# Tuning a minibinder against a Gemmata response regulator

The target is a response regulator from Gemmata, or possibly one domain of that protein.

Target sequence: MLAPVGSLVLVVDDDPAVRAVVSLMVTHLGHTALVATCGAEAVALAAERNPTAALLDVRMPGMDGPATLDALRAFDPAIQCAFLTGHPGEYAEGELYGRGAVAVLAKPVTLTTLGAALDRALSPVTV

Starting 64-residue binder: PSMLERLQKLADEGDADEVIKLAQPYLREVQKRAKENGDPEELREAIKLVKRILKKVLAKDKNQ

Here is the predicted structure of the unmutated complex.
């Protein structure tokens, strides 16, 4: 099963090292990375650019990952999301999936785990 | 050997996930120092270098 070529993937993390490494991996996998430093910026970029998927840091100052997903889904219920977590057990995994996440990835995010998550998030709808 | 030297050796061996695992603590350390010194260019340059290393290792993975 192949992900669509040239999809827009929103990468949201307040850590510039995570943004840099994850965005490069997204590009290597054949997509375009849109980077945001916080949830508010992510919502603004999503409203402007309409990304197909979002990779959301769970814990961010201000608007955290789950709040960011809620805001994104309010205007784009089709957006697919994977969460990035720094600490296992700091989140209720069922609540993240209940919000519509396709994956929850432990940091450090690797090419292997990111590739699998994006394959799930960007799989074309078969009709 | 320095974290940078270890990154380059891992990249030569073609293990992208190991490079990615080490690159993140390396960049975090540079970020901390850059913030303490008020020198954001140090982090920018380290990110450029890590991107070059990652591009190299990802190209080797494709060729194997």
């Amino acid at each position: 099963m192949l992900a669509p070529v040239g999809s827009l993937v929103l990468v949201v993390d307040d850590d510039p090292a995570v943004r840099a490494v994850v965005s490069l991996m997204v590009t290597h996998l054949g997509h375009t990375a849109l980077v945001a430093t916080c949830g508010a910026e992510a919502v603004a970029l999503a409203a402007e650019r309409n990304p197909t998927a979002a990779l959301l840091d769970v814990r961010m100052p201000g608007m955290d990952g789950p709040a960011t997903l809620d805001a994104l889904r309010a205007f784009d219920p089709a957006i697919q999301c994977a969460f990035l977590t720094g600490h296992p057990g700091e989140y209720a995994e069922g609540e993240l999936y209940g919000r519509g996440a396709v994956a929850v990835l432990a940091k450090p995010v690797t090419l292997t785990t990111l590739g699998a998550a994006l394959d799930r998030a960007l799989s074309p709808v078969t009709v | 050997p320095s974290m940078l030297e270890r990154l380059q050796k891992l990249a030569d061996e073609g293990d992208a996930d190991e490079v990615i695992k080490l690159a993140q603590p390396y960049l975090r350390e540079v970020q901390k120092r850059a913030k303490e010194n008020g020198d954001p260019e140090e982090l920018r340059e380290a990110i450029k270098l890590v991107k070059r290393i990652l591009k190299k290792v990802l190209a080797k993975d494709k060729n194997q």

The target's site is largely nonpolar. Its helical part includes Pro16, Ala17, Ala20, Val21, Leu24, Met25, His28, Leu111 and Thr112, while loops supply Asp15 and Pro108 through Thr110. The binder meets it with helix 2 (including positions 16 to 31) and helix 3 (including 43 to 62).

Nothing here is measured in the lab: every structure and every mutation's effect is computed. Each variant is built from, and compared with, the best design so far.

## 1. D17V and R28I

This pair is predicted to be strongly deleterious. Binder Asp17 hydrogen-bonds to target Thr112 and the Leu111 backbone, and binder Arg28 forms a salt bridge with target Asp15. Nonpolar side chains can do neither, which may be why the variant has no reliable placement.

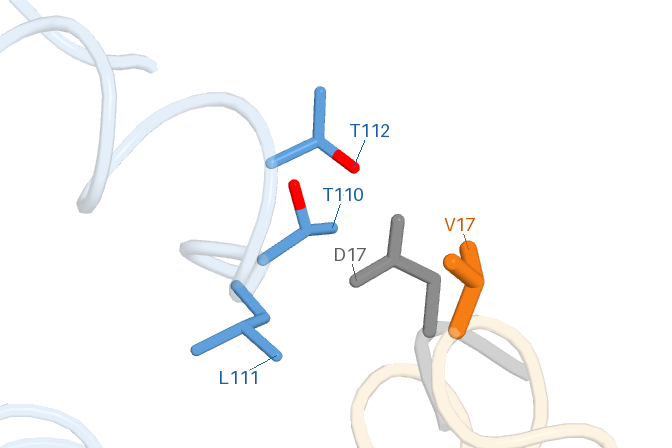
D17V near target Thr110, Leu111 and Thr112, overlaid on the earlier pose, with the old side chain gray, the new one orange and target residues blue. Each close-up shows one of several predicted models, with close polar atoms joined by dashes; the text goes by what most predictions agree on, which may be fewer bonds.

## 2. Q24R and L54I

These mutations are computed to be unfavorable. Binder Gln24 rests against target Val21 and Pro108, and binder Leu54 against target Val21 and Leu24. A long, charged arginine or a β-branched isoleucine could disturb this nonpolar fit, but the resulting pose is too uncertain to say which.

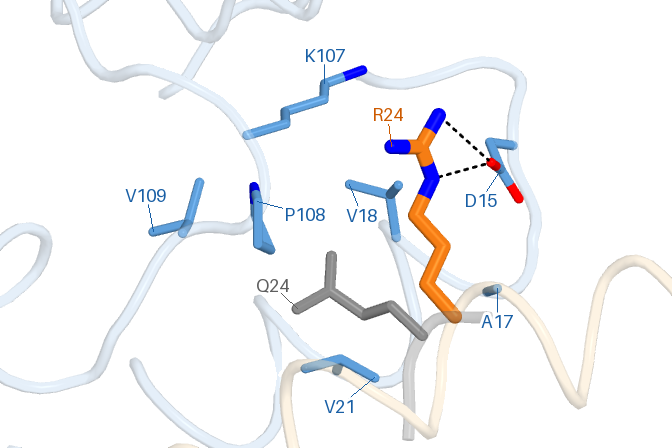
Q24R with target Asp15, Val21, Pro108 and Val109.

## 3. K62A

K62A is predicted to be neutral. Binder Lys62 has no consistent partner, and alanine only grazes target His28, so little seems at stake here. The lysine stays.

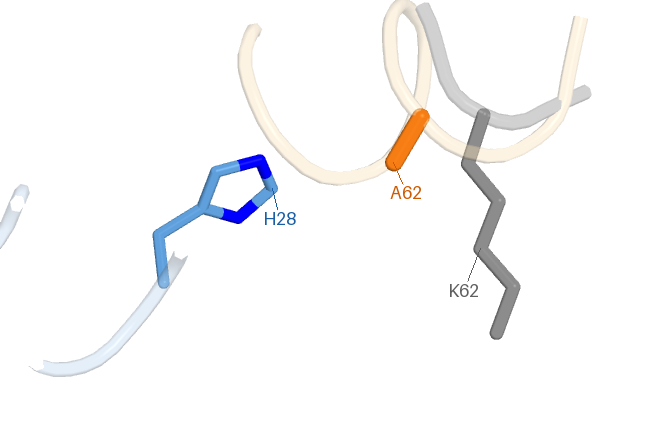
K62A beside target His28.

## 4. D17S and L58Q

Together these give a predicted gain, and both carry forward. Binder Ser17 gives up the aspartate's hydrogen bonds and merely brushes target His28 and Leu111. Binder Gln58 touches His28 more lightly than leucine does.

The pose also shifts. Binder Ile20 reaches target His28, and binder Gln31 trades packing against target Pro16 for a hydrogen bond to Asp15. Binder Leu27 and Lys51 loosen from target Ala17 and Leu24, respectively. The benefit may come from this reseating, and neither mutation can be credited alone.

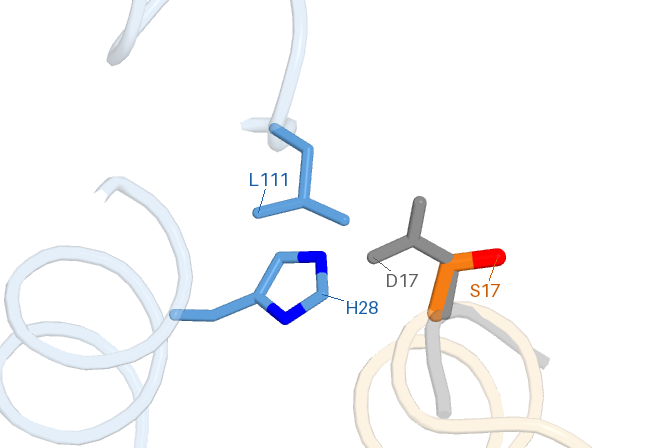
D17S near target His28 and Leu111, with the old binder overlaid on the new pose.

## 5. Q24K and Q58N

The result is a large predicted loss, with no dependable pose. Binder Gln24 now hydrogen-bonds to the target's Val109 backbone as well as lying against Val21 and Pro108. Lysine would put a charge in that nonpolar setting, while the shorter Asn58 might fall short of target His28.

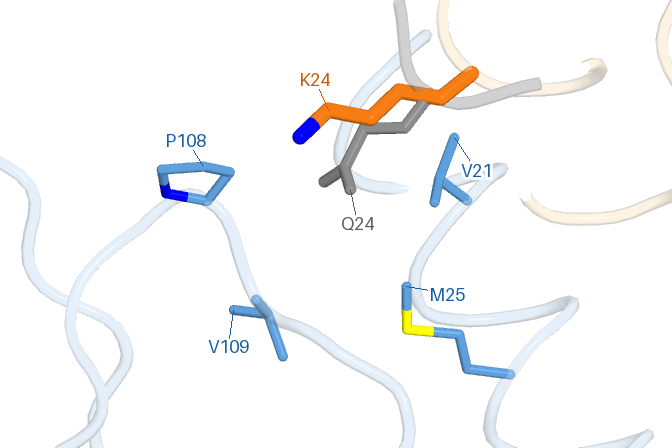
Q24K among target Val21, Met25, Pro108 and Val109.

## 6. I47L and K51H

This combination is predicted to diminish binding sharply. Binder Ile47 sits against target Ala20, and binder Lys51 skims target Leu24. Different branching or a rigid ring might spoil the fit between the helices, though the variant's placement is too uncertain to show it.

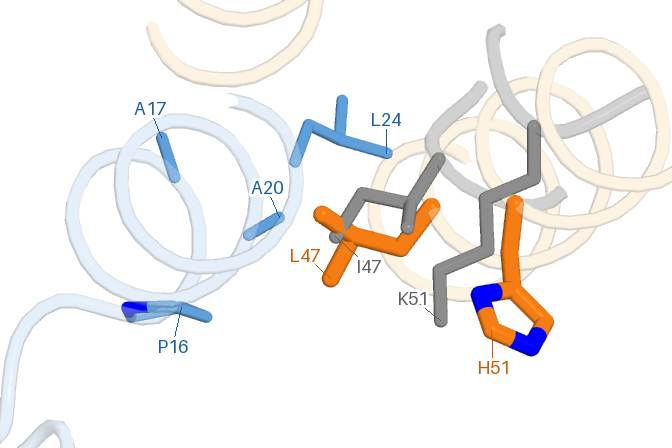
I47L and K51H facing target Pro16, Ala17, Ala20 and Leu24.

## 7. S17E

S17E makes essentially no predicted difference. The binder's longer glutamate lies against target Leu111, which serine only brushes, but the closer contact brings no evident benefit. Ser17 is retained.

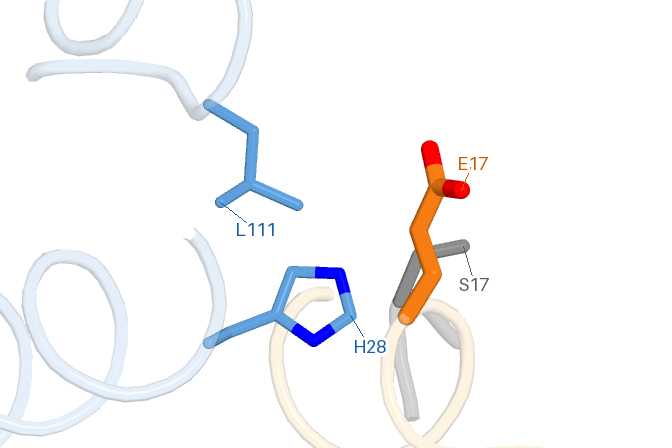
S17E near target His28 and Leu111.

## 8. I20V and L27E

These changes are computed to be highly unfavorable, leaving no trustworthy pose. Binder Ile20 nestles against target Met25, His28 and Leu111, and valine would fill less of that space. Binder Leu27 lightly touches target Ala17, Ala20 and Val21, which offer glutamate's charge no partner. Either could be responsible.

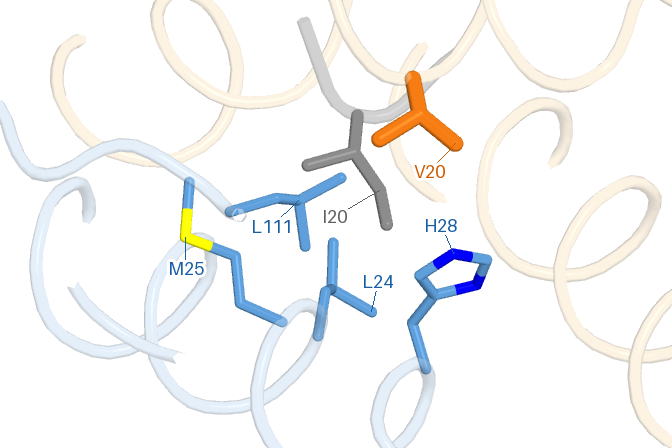
I20V with target Leu24, Met25, His28 and Leu111, overlaid on the earlier pose.

## 9. A16F and I47V

A large loss is predicted for this pair, and the binder's position becomes uncertain. Binder Ala16 just reaches target His28, where phenylalanine may be too bulky. Valine at binder position 47 could also weaken the packing against target Ala20.

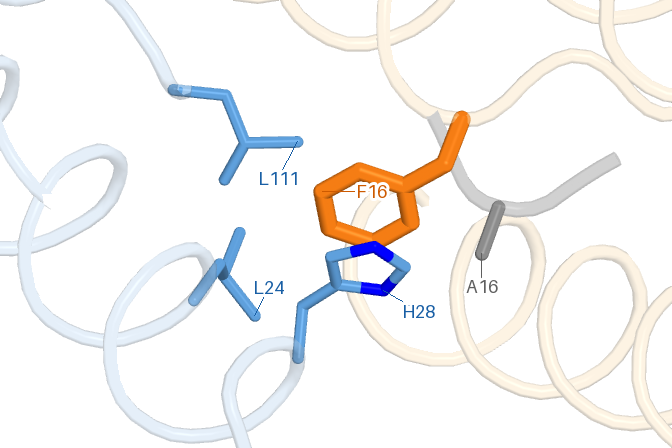
A16F near target Leu24, His28 and Leu111.

## 10. Q58L

Restoring leucine is predicted to be strongly deleterious, and no reliable pose emerges. Binder Gln58 only grazes target His28, so the contacts do not explain this. Since the variant is the starting design plus D17S, the earlier gain appears to need Gln58.

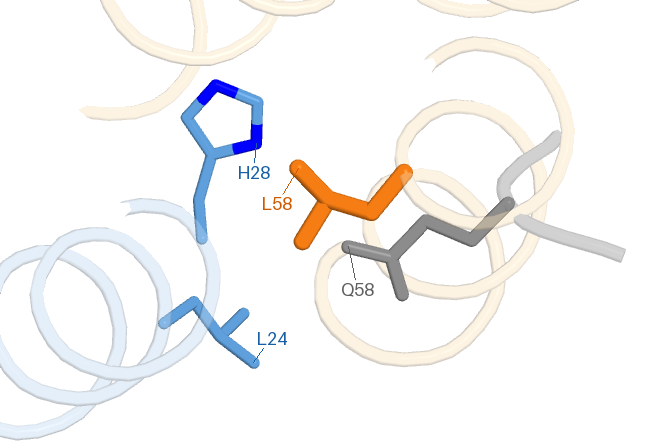
Q58L beside target Leu24 and His28.

## 11. Q31K

Q31K is predicted to diminish binding. Binder Gln31 hydrogen-bonds to target Asp15 and rests against Ala17, whereas lysine lies against Asp15 in a salt bridge. An exposed ion pair competes with water and may not repay the lost Ala17 contact.

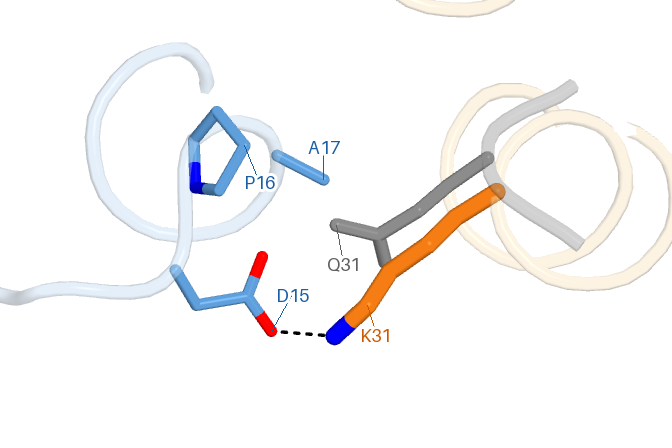
Q31K with target Asp15, Pro16 and Ala17.

## 12. I20E

This mutation brings a large predicted loss and an unresolved pose. It replaces the binder's isoleucine against target Met25, His28 and Leu111 with a carboxylate. Stripping water from a charge is costly, so this spot probably needs a hydrophobic side chain.

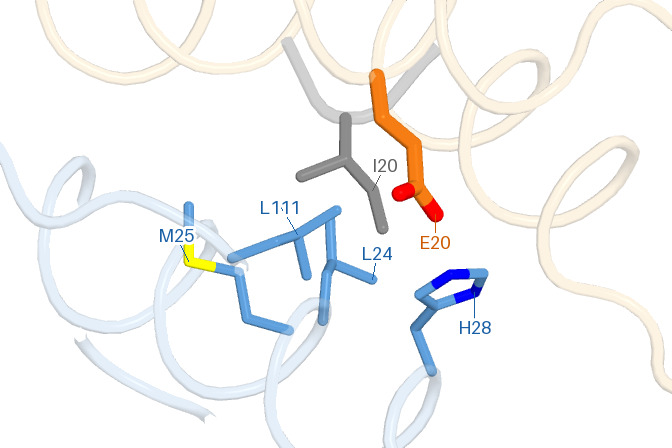
I20E with target Leu24, Met25, His28 and Leu111, overlaid on the earlier pose.

## 13. Q24F and R28N

The pair is computed to be very unfavorable, with no dependable placement. Binder Arg28 has no consistent partner in the best design so far, so suspicion falls more on position 24. Phenylalanine cannot reproduce glutamine's hydrogen bond to the target's Val109 backbone and may crowd Val21.

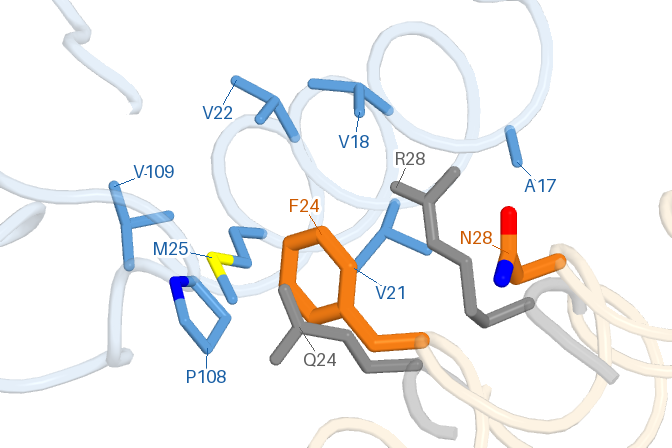
Q24F and R28N with target Ala17, Val21, Pro108 and Val109.

## 14. Q24L and L27E

These are predicted to be severely deleterious, and the pose is uncertain. Binder Leu24 could suit target Val21 but forfeits the hydrogen bond to Val109. Binder Glu27 again brings charge toward target Ala17, Ala20 and Val21.

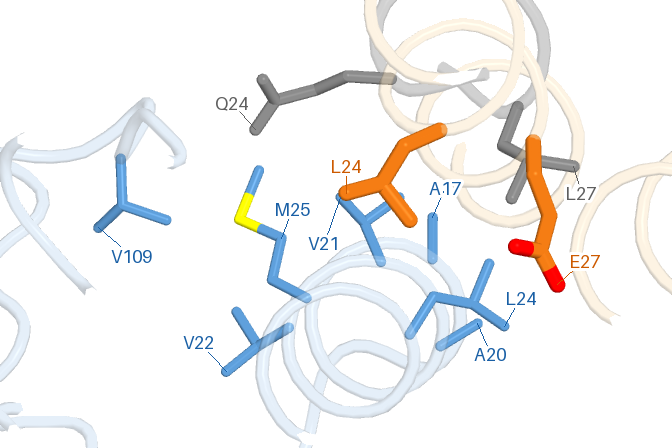
Q24L and L27E with target Ala17, Ala20, Val21 and Val109, overlaid on the earlier pose.

## 15. L27E

Alone, L27E produces a large predicted loss, with no reliable pose. Although binder Leu27 makes only light contact, the target's Ala17, Ala20 and Val21 apparently tolerate a neighboring carboxylate poorly. This mutation could account for variants 8 and 14, so they say little about I20V or Q24L.

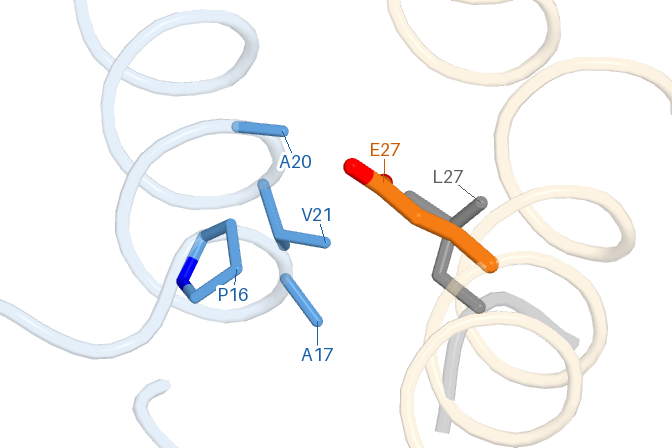
L27E facing target Pro16, Ala17, Ala20 and Val21, overlaid on the earlier pose.

## 16. L43I

L43I is predicted to boost binding and carries forward. Both side chains rest against target Pro16, but now binder Gln31 and Ile47 join in, and binder Leu27 settles against target Ala17. Gln31 loses its hydrogen bond to target Asp15. Better nonpolar packing around the proline plausibly outweighs that bond.

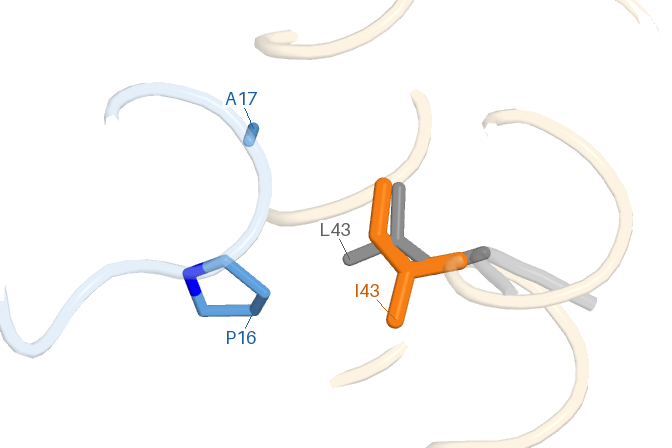
L43I beside target Pro16 and Ala17.

## 17. S17E and I43F

This pair is predicted to be beneficial, and both mutations are kept. Binder Glu17 lies against target Leu111 and hydrogen-bonds to its backbone. Binder Phe43 keeps the contact with target Pro16, and aromatic rings often pair well with proline.

Elsewhere, binder Ala16 meets target His28 as Ile20 leaves it. Binder Arg28 regains its salt bridge to target Asp15 and takes over Ala17 from Leu27 and Gln31. S17E alone is neutral in an earlier background, which hints that Phe43 matters, either itself or by helping position Glu17.

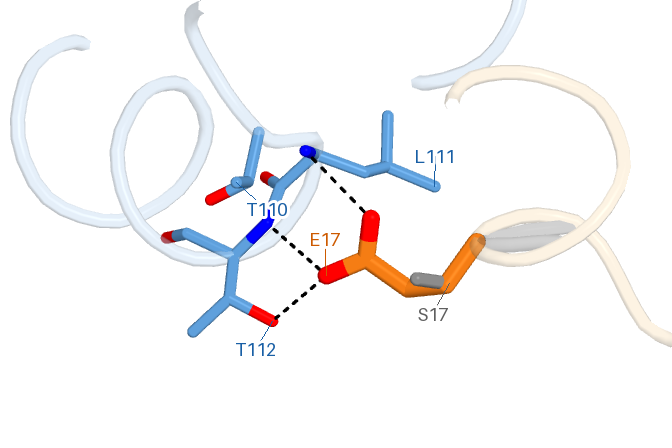
S17E near target Thr110, Leu111 and Thr112, with the old binder overlaid on the new pose.

## 18. Q58L and A59E

These mutations are computed to be strongly unfavorable. Binder Leu58 contacts target His28 just as glutamine does, and position 59 has no consistent partner either way. Binder Leu27 and Leu54 gain packing, while Ala16, Arg28 and Ile47 lose theirs against target His28, Ala17 and Ala20, respectively. These trades do not clearly explain the size of the loss, though it echoes variant 10.

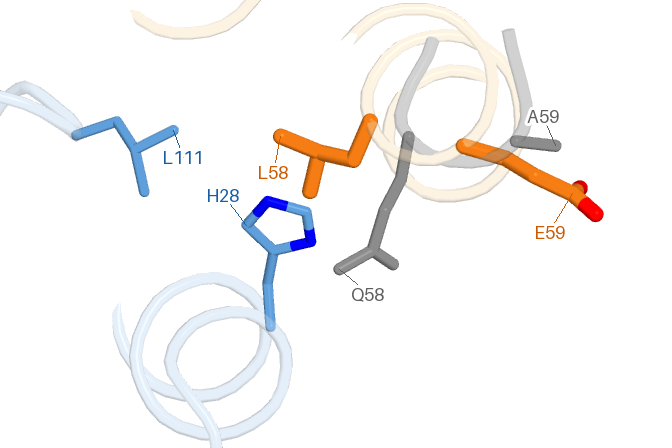
Q58L and A59E near target His28 and Leu111, with the old binder overlaid on the new pose.

## The final design

Variant 17 is the best overall. It differs from the start by D17E, L43F and L58Q, and is predicted to bind far better, with a confidently modelled interface.

Final sequence: PSMLERLQKLADEGDAEEVIKLAQPYLREVQKRAKENGDPEEFREAIKLVKRILKKVQAKDKNQ

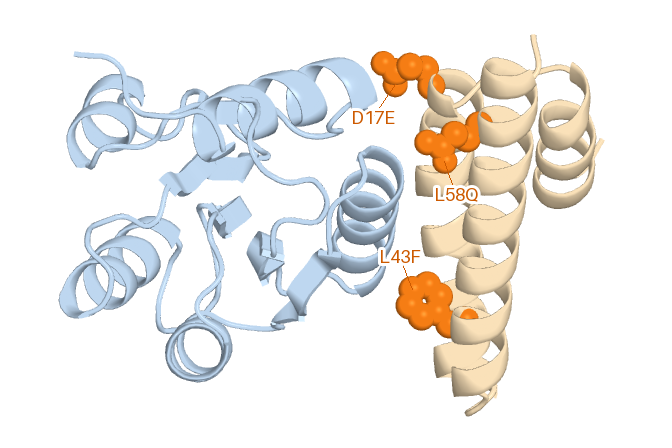
The final complex, with the target pale blue, the binder pale orange and side chains that differ from the start as orange spheres.

## What this target wants

The predictions favor a hydrophobic center on the binder: Ile20 against target Met25, Phe43 against Pro16, and Ile47 against Ala20 and Leu24. Binder Val50 and the aliphatic part of Lys51 also cover target Leu24, and a small Ala16 sits by target His28.

Around this center, they favor polar side chains that also pack. Binder Glu17 bonds to the target's Leu111 backbone, Gln24 to the Val109 backbone, and Arg28 to Asp15, while Gln31 rests against Pro16 and Gln58 against His28. Every replacement of Gln24 fares worse, although none is tested alone.

The clearest things to avoid are glutamate at binder positions 20 and 27, lysine at 31, and a return to leucine at 58.